# Nanobody mutations against a molybdopterin synthase subunit

The target is the bacterial molybdopterin synthase sulfur carrier subunit.

Target sequence: MNRTKILFFATLRHQAGVRSTEMDLPEGTTVHQLKQLLIERFPGLDWQVMDHCLASVNQEYCDDETPIPTGAEVAFFPPVSGGSPTIL

Starting nanobody, numbered sequentially: QVQLQESGGGLVQAGGSLRLSCAGSGRTSSIEIIAWFRQAPGKEREFVSSITFEEGRRVYRDSVKGRFTIARDNAANAVYLQMNSLKPEDTAVYYCAAALDDEDFWYWGQGTQVTVSS

Predicted structure:
Amino acid sequence: MNRTKILFFATLRHQAGVRSTEMDLPEGTTVHQLKQLLIERFPGLDWQVMDHCLASVNQEYCDDETPIPTGAEVAFFPPVSGGSPTIL
Amino acid sequence: QVQLQESGGGLVQAGGSLRLSCAGSGRTSSIEIIAWFRQAPGKEREFVSSITFEEGRRVYRDSVKGRFTIARDNAANAVYLQMNSLKPEDTAVYYCAAALDDEDFWYWGQGTQVTVSS
């Protein structure tokens, strides 16, 4: 089992109801799989927001296919396409 | 309610350096994260780096780690991106973006062009 620290930023923190949590993950769990587990555990998380949110592992930006290393810190940020940017 | 203004872009030879700045106005006290994104022609906008205002927690894209440094300048109420060892692959429009703690979207600046010639 891989004890992982999870951080939620911005609106994700409000949706989850916590700033951070810890979970024991099976070895080889990917960021995508973690997003699925988080939706099950935090009913306030919107699936479409989580599916498109940005992620980092140990302060390095990563994609959904990234395996989570032992003892990692995973952070989630709002999706780029989830807002209305100022017209450029 | 947040306006962002980038500066510092330009043309530079490979191996050179540029420093981008992002100045905010409006509800700047509610900003939780400032990030830099970039977009090359014909490509999607991609994350470059971020910094959280309260904790100073930094995140980098792997391809820029060790070459780019994001930092907050509290005296100027600004965030900057120091870009060293620039490569032609870094050529893009660089956007500053801000996430507030109470909204589910990013505010975006206008973008500043960075061109790295070989």

All structures and binding outcomes here are computational predictions, and none has been measured.

## Mutant 1

What do D101Y and F105H in the nanobody's CDR3 do?

Result: Predicted binding is essentially unchanged, so the starting design remains the parent sequence, the best so far. Y101 keeps the backbone hydrogen bond to target H14, which needs no particular side chain. H105 loses contact with target G83, while binder E55 gains a salt bridge to target R13.

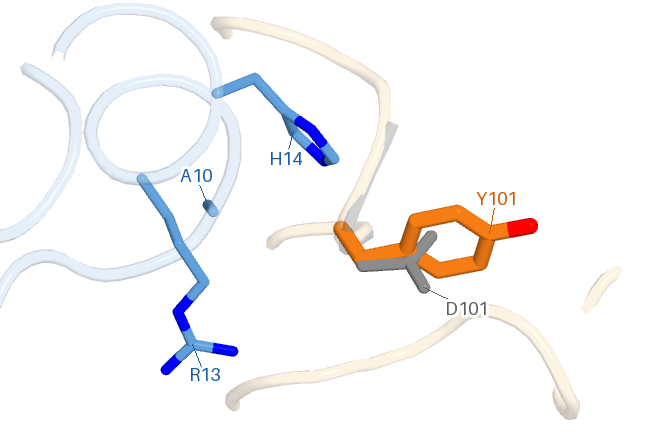
D101Y near target A10, R13 and H14, with the old side chain gray, the new one orange and target residues blue. Here and below, any dashes link polar atoms that lie close in one sampled model; the text follows the consensus of the predictions, so the two can differ.

## Mutant 2

How do L100Y, D102H and D104E in CDR3 fare?

Result: Predicted affinity decreases. Position 100 still only grazes target A10, H102 newly brushes target T11 and H14, and position 104 still rests on T11. These contacts do not explain the decline.

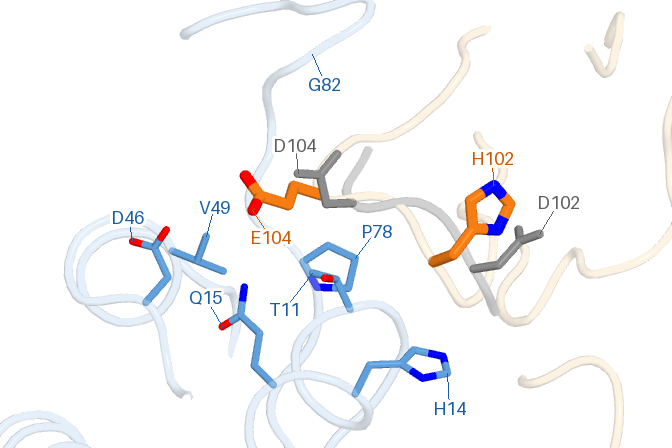
D104E and D102H near target T11, H14 and P78.

## Mutant 3

What follows from R57E and R58N in CDR2, with D102M in CDR3?

Result: Predicted binding holds level. Position 57 trades a salt bridge with target E73 for a like-charge approach, and position 58 loses its backbone hydrogen bond to target Q59. New packing, of M102 on target H14 and binder E55 on target F9, may compensate.

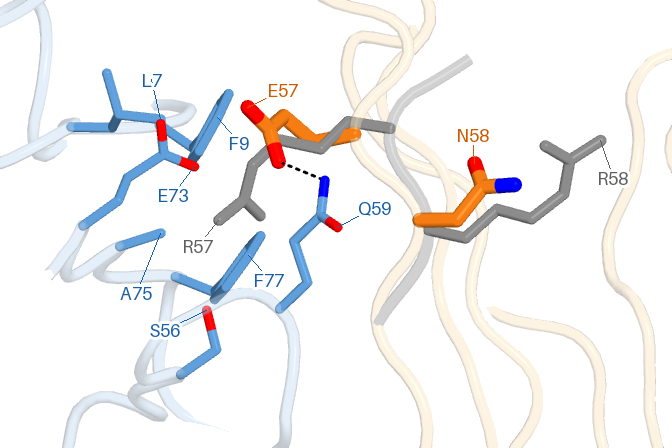
R57E and R58N near target L7, Q59 and E73.

## Mutant 4

What about V59M in CDR2, with A99L and D101T in CDR3?

Result: The mutant is predicted to bind worse. M59 retains valine's contacts with target S56, Q59, E60, Y61 and F77, and L99 reaches target A10 and P78. However, the backbone hydrogen bonds from binder positions 101 and 58 disappear, possibly outweighing the added packing.

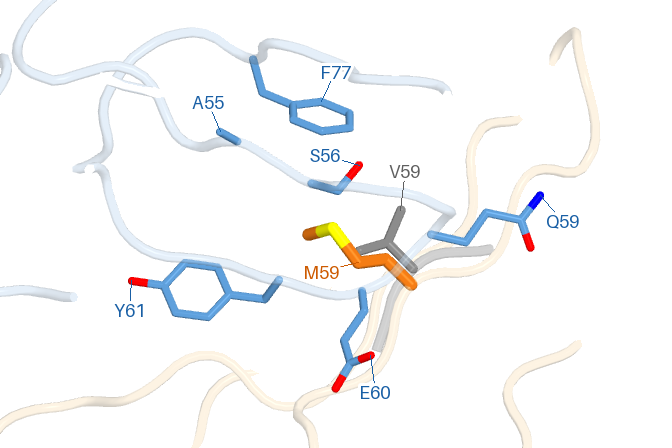
V59M near target S56, Q59, Y61 and F77.

## Mutant 5

How does CDR2 respond to T52I and V59F?

Result: Predicted affinity is about the same. Position 52 stays against target F9. The aromatic F59 exchanges target E60 and Y61 for F9 and A75 while keeping S56, Q59 and F77, apparently an even trade.

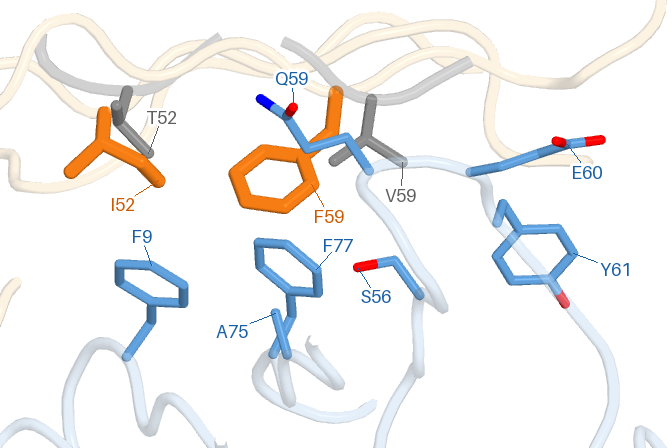
V59F and T52I near target F9, A75 and F77.

## Mutant 6

What happens with T52Y, R57A and V59Y, all in CDR2?

Result: Predicted binding is weaker, and no reliable complex emerges. Alanine cannot form R57's salt bridge to target E73, and two tyrosines might crowd the surface around target F9 and F77, but both explanations are conjecture.

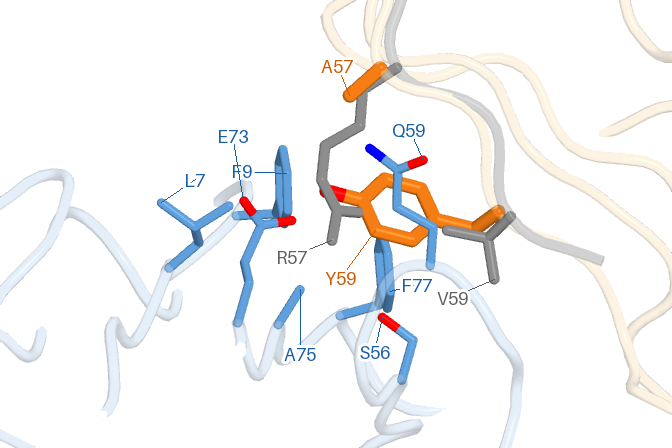
V59Y and R57A near target F9, E73 and F77.

## Mutant 7

How does V59F fare alongside F105K in CDR3?

Result: Predicted binding hardly changes. F59 again covers target S56, Q59, A75 and F77, and K105 leaves target G83. Together with mutant 1, this suggests that the G83 contact is dispensable.

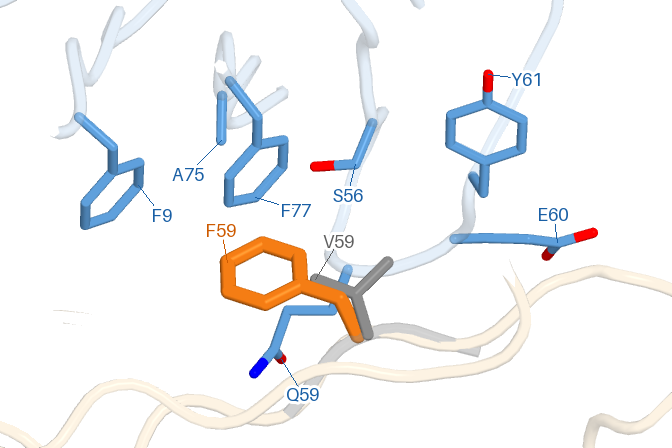
V59F near target S56, Q59, A75 and F77.

## Mutant 8

What is the effect of D101Q and W106M in CDR3?

Result: The mutant is predicted to bind worse, with its placement uncertain. In the parent sequence, W106 lies against target V80 and hydrogen-bonds to the backbone of target P78. Methionine lacks both the broad ring and its NH donor, a plausible cause, though D101Q may contribute.

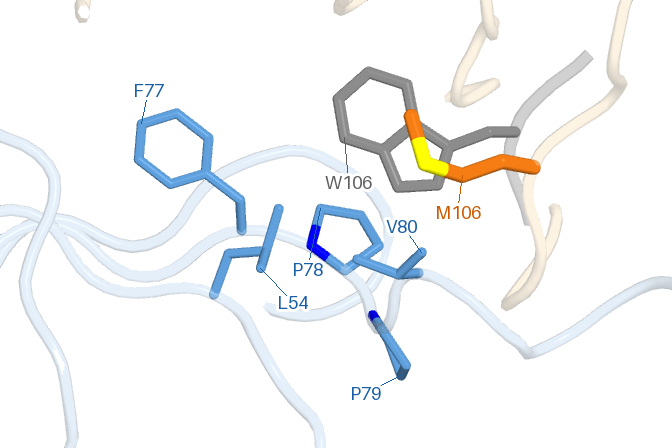
W106M near target P78, P79 and V80.

## Mutant 9

What do V59P in CDR2 and F105L in CDR3 change?

Result: Predicted affinity stays comparable. Proline, compact and nonpolar, holds on to target S56, Q59 and F77, while L105 makes no lasting contact. Binder E55 gains packing on target F9 and a salt bridge to target R13, perhaps offsetting the losses.

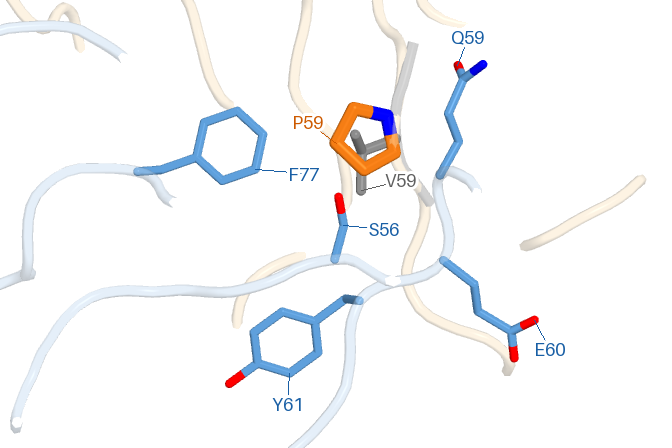
V59P near target S56, Q59 and F77.

## Mutant 10

How does D101Y fare when paired with L100D?

Result: Predicted binding is weaker. D100, like leucine, only skims target A10. Y101 leans on target H14, its backbone now bonding to target T11, and binder R58 loses its hydrogen bond to target Q59. Since mutant 1 tolerates D101Y, suspicion falls on the new charge at 100.

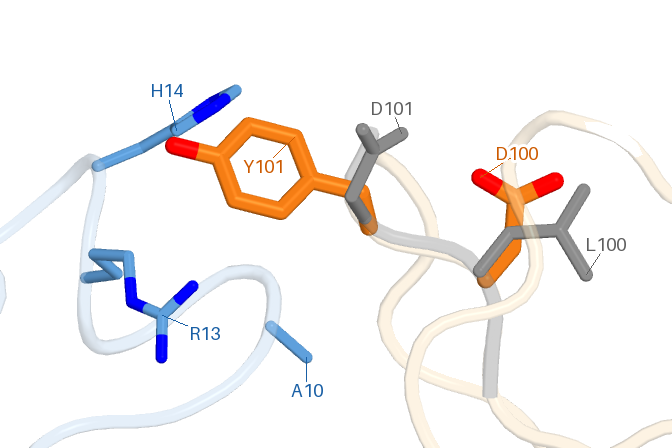
D101Y and L100D near target A10, R13 and H14.

## Mutant 11

What comes of R57I and V59K in CDR2?

Result: Predicted affinity decreases sharply, and the model finds no dependable arrangement. Lysine would put a charge where valine meets target Y61 and F77, which is probably costly. Isoleucine also rules out the salt bridge to target E73.

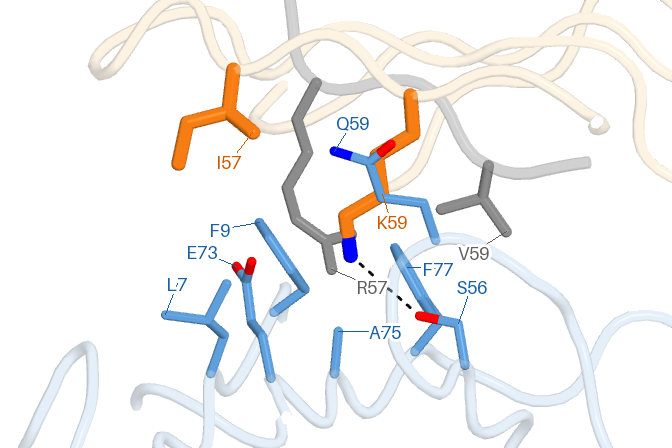
V59K and R57I near target Q59, E73 and F77.

## Mutant 12

What do R57L in CDR2 and A99V in CDR3 do?

Result: Predicted binding is stronger, and this mutant becomes the parent sequence. L57 gives up target L7 and the E73 salt bridge, keeps Q59 and gains F9, whose aromatic ring suits a nonpolar neighbor. Binder E55 also reaches F9, although binder I33 leaves it. V99 lightly approaches target A10 and P78. Either mutation could be responsible.

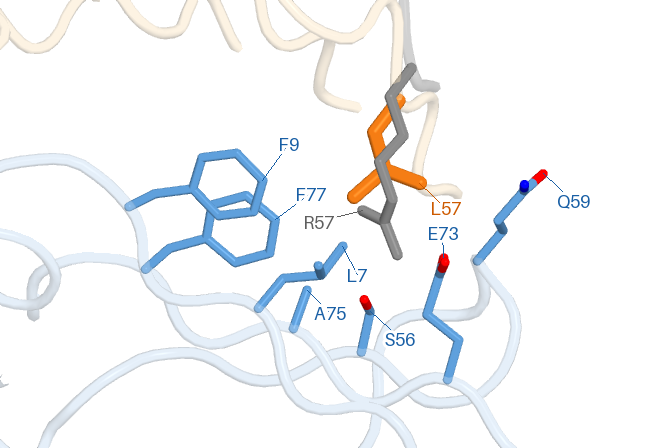
R57L near target L7, F9, Q59 and E73.

## Mutant 13

How do T52I and V59T compare with the parent sequence?

Result: The mutant is predicted to bind much worse. I52 touches target F9 and now F77, but T59 loses target S56 and F77. Threonine resembles valine with a hydroxyl replacing a methyl, so polarity here is the likelier problem, especially as mutant 5 tolerates T52I in another background.

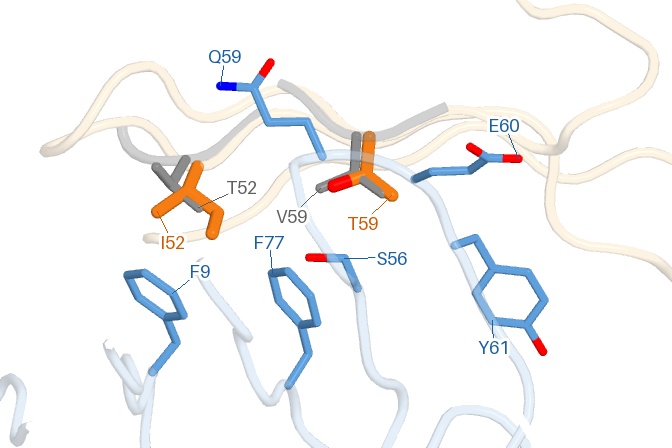
V59T and T52I near target F9, S56 and F77.

## Mutant 14

What follows from E32Y in CDR1, with D101E and Y107V in CDR3?

Result: Predicted binding is far weaker. Y32 still hydrogen-bonds to target R13, but the salt bridge and the bond to target A10's backbone are gone. E101 loses target H14, and V107 loses a faint contact with target P85. The missing charge at 32 is one possible cause.

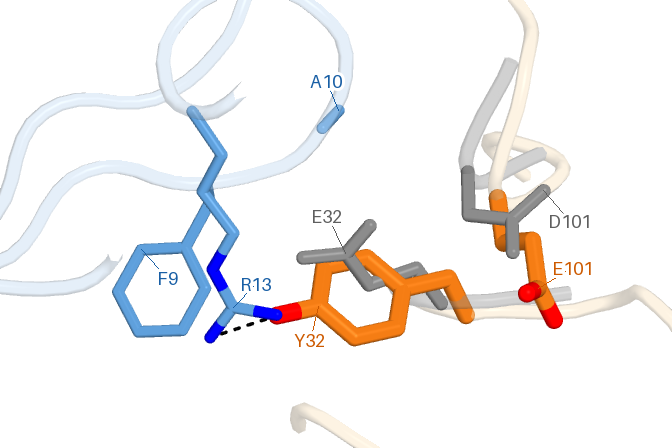
E32Y and D101E near target F9, A10 and R13.

## Mutant 15

What about E32D in CDR1, R58L in CDR2 and D104S in CDR3?

Result: Predicted affinity increases, and all three mutations enter the parent sequence. The shorter D32 sheds packing but keeps the R13 salt bridge and A10 hydrogen bond to the target. Position 58 still grazes target Q59, and S104 stays on target T11. Binder I33, V99 and E103 gain contacts with target F9, A10 and the T11 backbone, respectively, suggesting a closer fit.

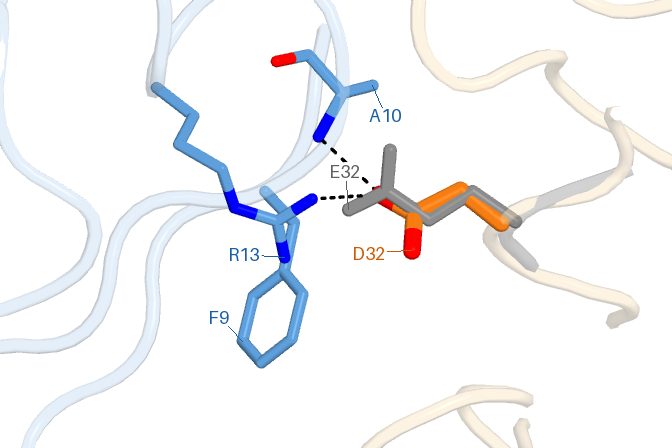
E32D near target F9, A10 and R13.

## Mutant 16

How do S50I and T52K in CDR2 fare with S104T in CDR3?

Result: Predicted affinity decreases greatly. I50 settles against target F77 and T104 stays on target T11, but K52 brings a positive charge near target R13, probably causing repulsion. Binder E55, V99 and E103 also lose contacts.

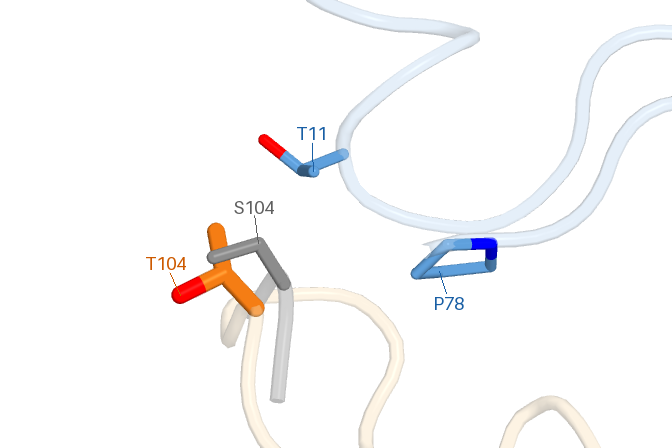
S104T near target T11 and P78.

## Mutant 17

What happens with T52E in CDR2 and V99M in CDR3?

Result: Predicted binding is much weaker. E52 forms a salt bridge to target R13, but binder E55 loses its own, and both E55 and binder I33 leave target F9. M99 shifts from target A10 to P78. The longer side chains may disturb more than they add.

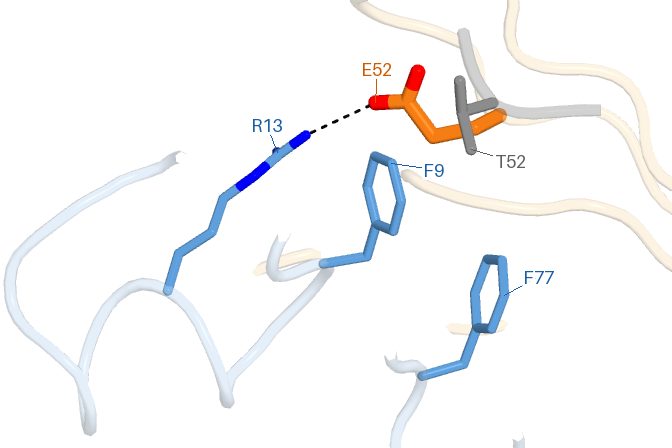
T52E near target F9, R13 and F77.

## Mutant 18

What is the effect of D101M, E103S and W106L in CDR3?

Result: The mutant is predicted to bind far worse and has no trustworthy placement. Positions 101 and 103 bond to target H14 and T11 through their backbones in the parent sequence, so the lost tryptophan seems the likelier cause, echoing mutant 8.

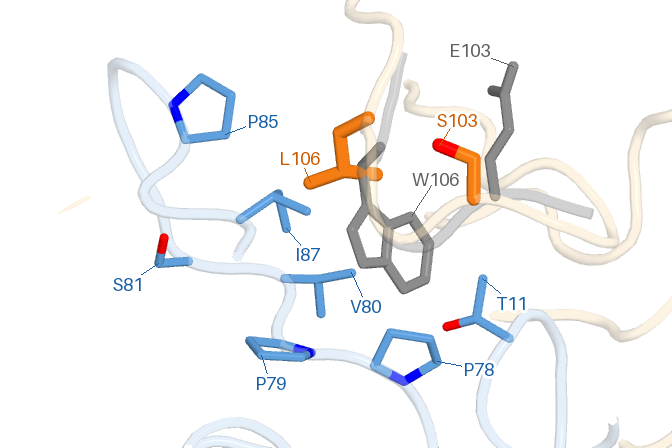
W106L and E103S near target T11, P78 and V80.

## Mutant 19

What do I33V in CDR1 and T52S in CDR2 do?

Result: Predicted binding is stronger, and both mutations are kept. V33 still meets target F9 and F77, and S52 still meets F9. Each is one carbon smaller, which may ease crowding, though the unchanged contacts do not establish this.

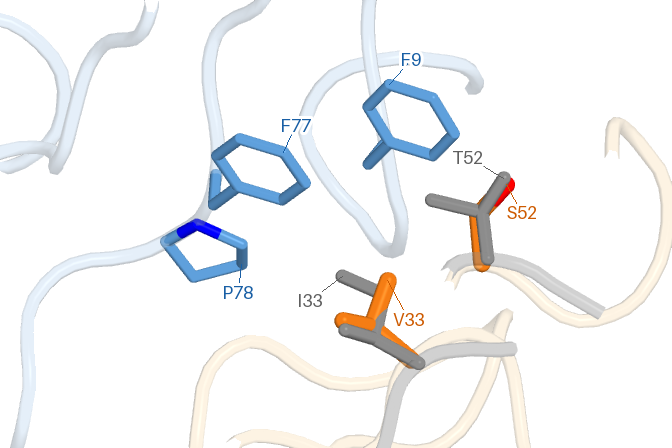
I33V and T52S near target F9, F77 and P78.

## What the target wants

Mutant 19 is the best overall, with a confidently modelled interface and much stronger predicted binding than the start. It carries E32D, I33V, T52S, R57L, R58L, A99V and D104S.

Final sequence: QVQLQESGGGLVQAGGSLRLSCAGSGRTSSIDVIAWFRQAPGKEREFVSSISFEEGLLVYRDSVKGRFTIARDNAANAVYLQMNSLKPEDTAVYYCAAVLDDESFWYWGQGTQVTVSS

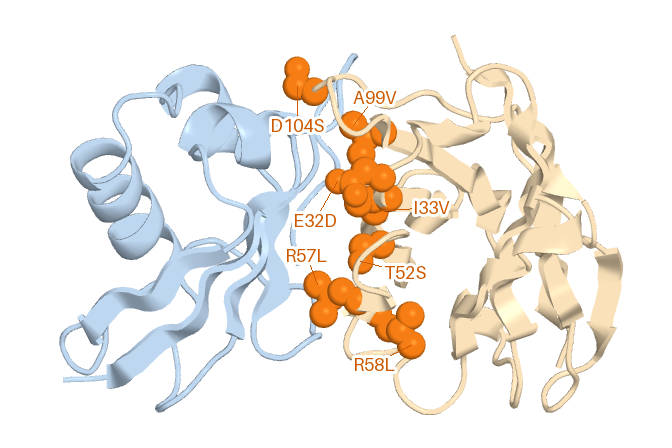
The final complex, with the target pale blue, the binder pale orange and side chains that differ from the start as orange spheres.

Around target F9 and F77, the predictions favor compact or nonpolar binder residues: V33, S52, L57 and V59. Phenylalanine and proline also appear tolerable at 59. Target R13 and R19 suit the binder's acidic D32, E54 and E55, while target P78, P79 and V80 suit the ring and hydrogen-bond donor of binder W106. Binder V99 and S104 fit against target A10 and T11, and the backbones of binder Y60, D101 and E103 add hydrogen bonds.

Because mutations always come in groups, the warnings are inferences. The predictions disfavor charge at binder position 52, lysine or threonine at 59, tyrosine at 32, leucine or methionine at 99, and replacing W106.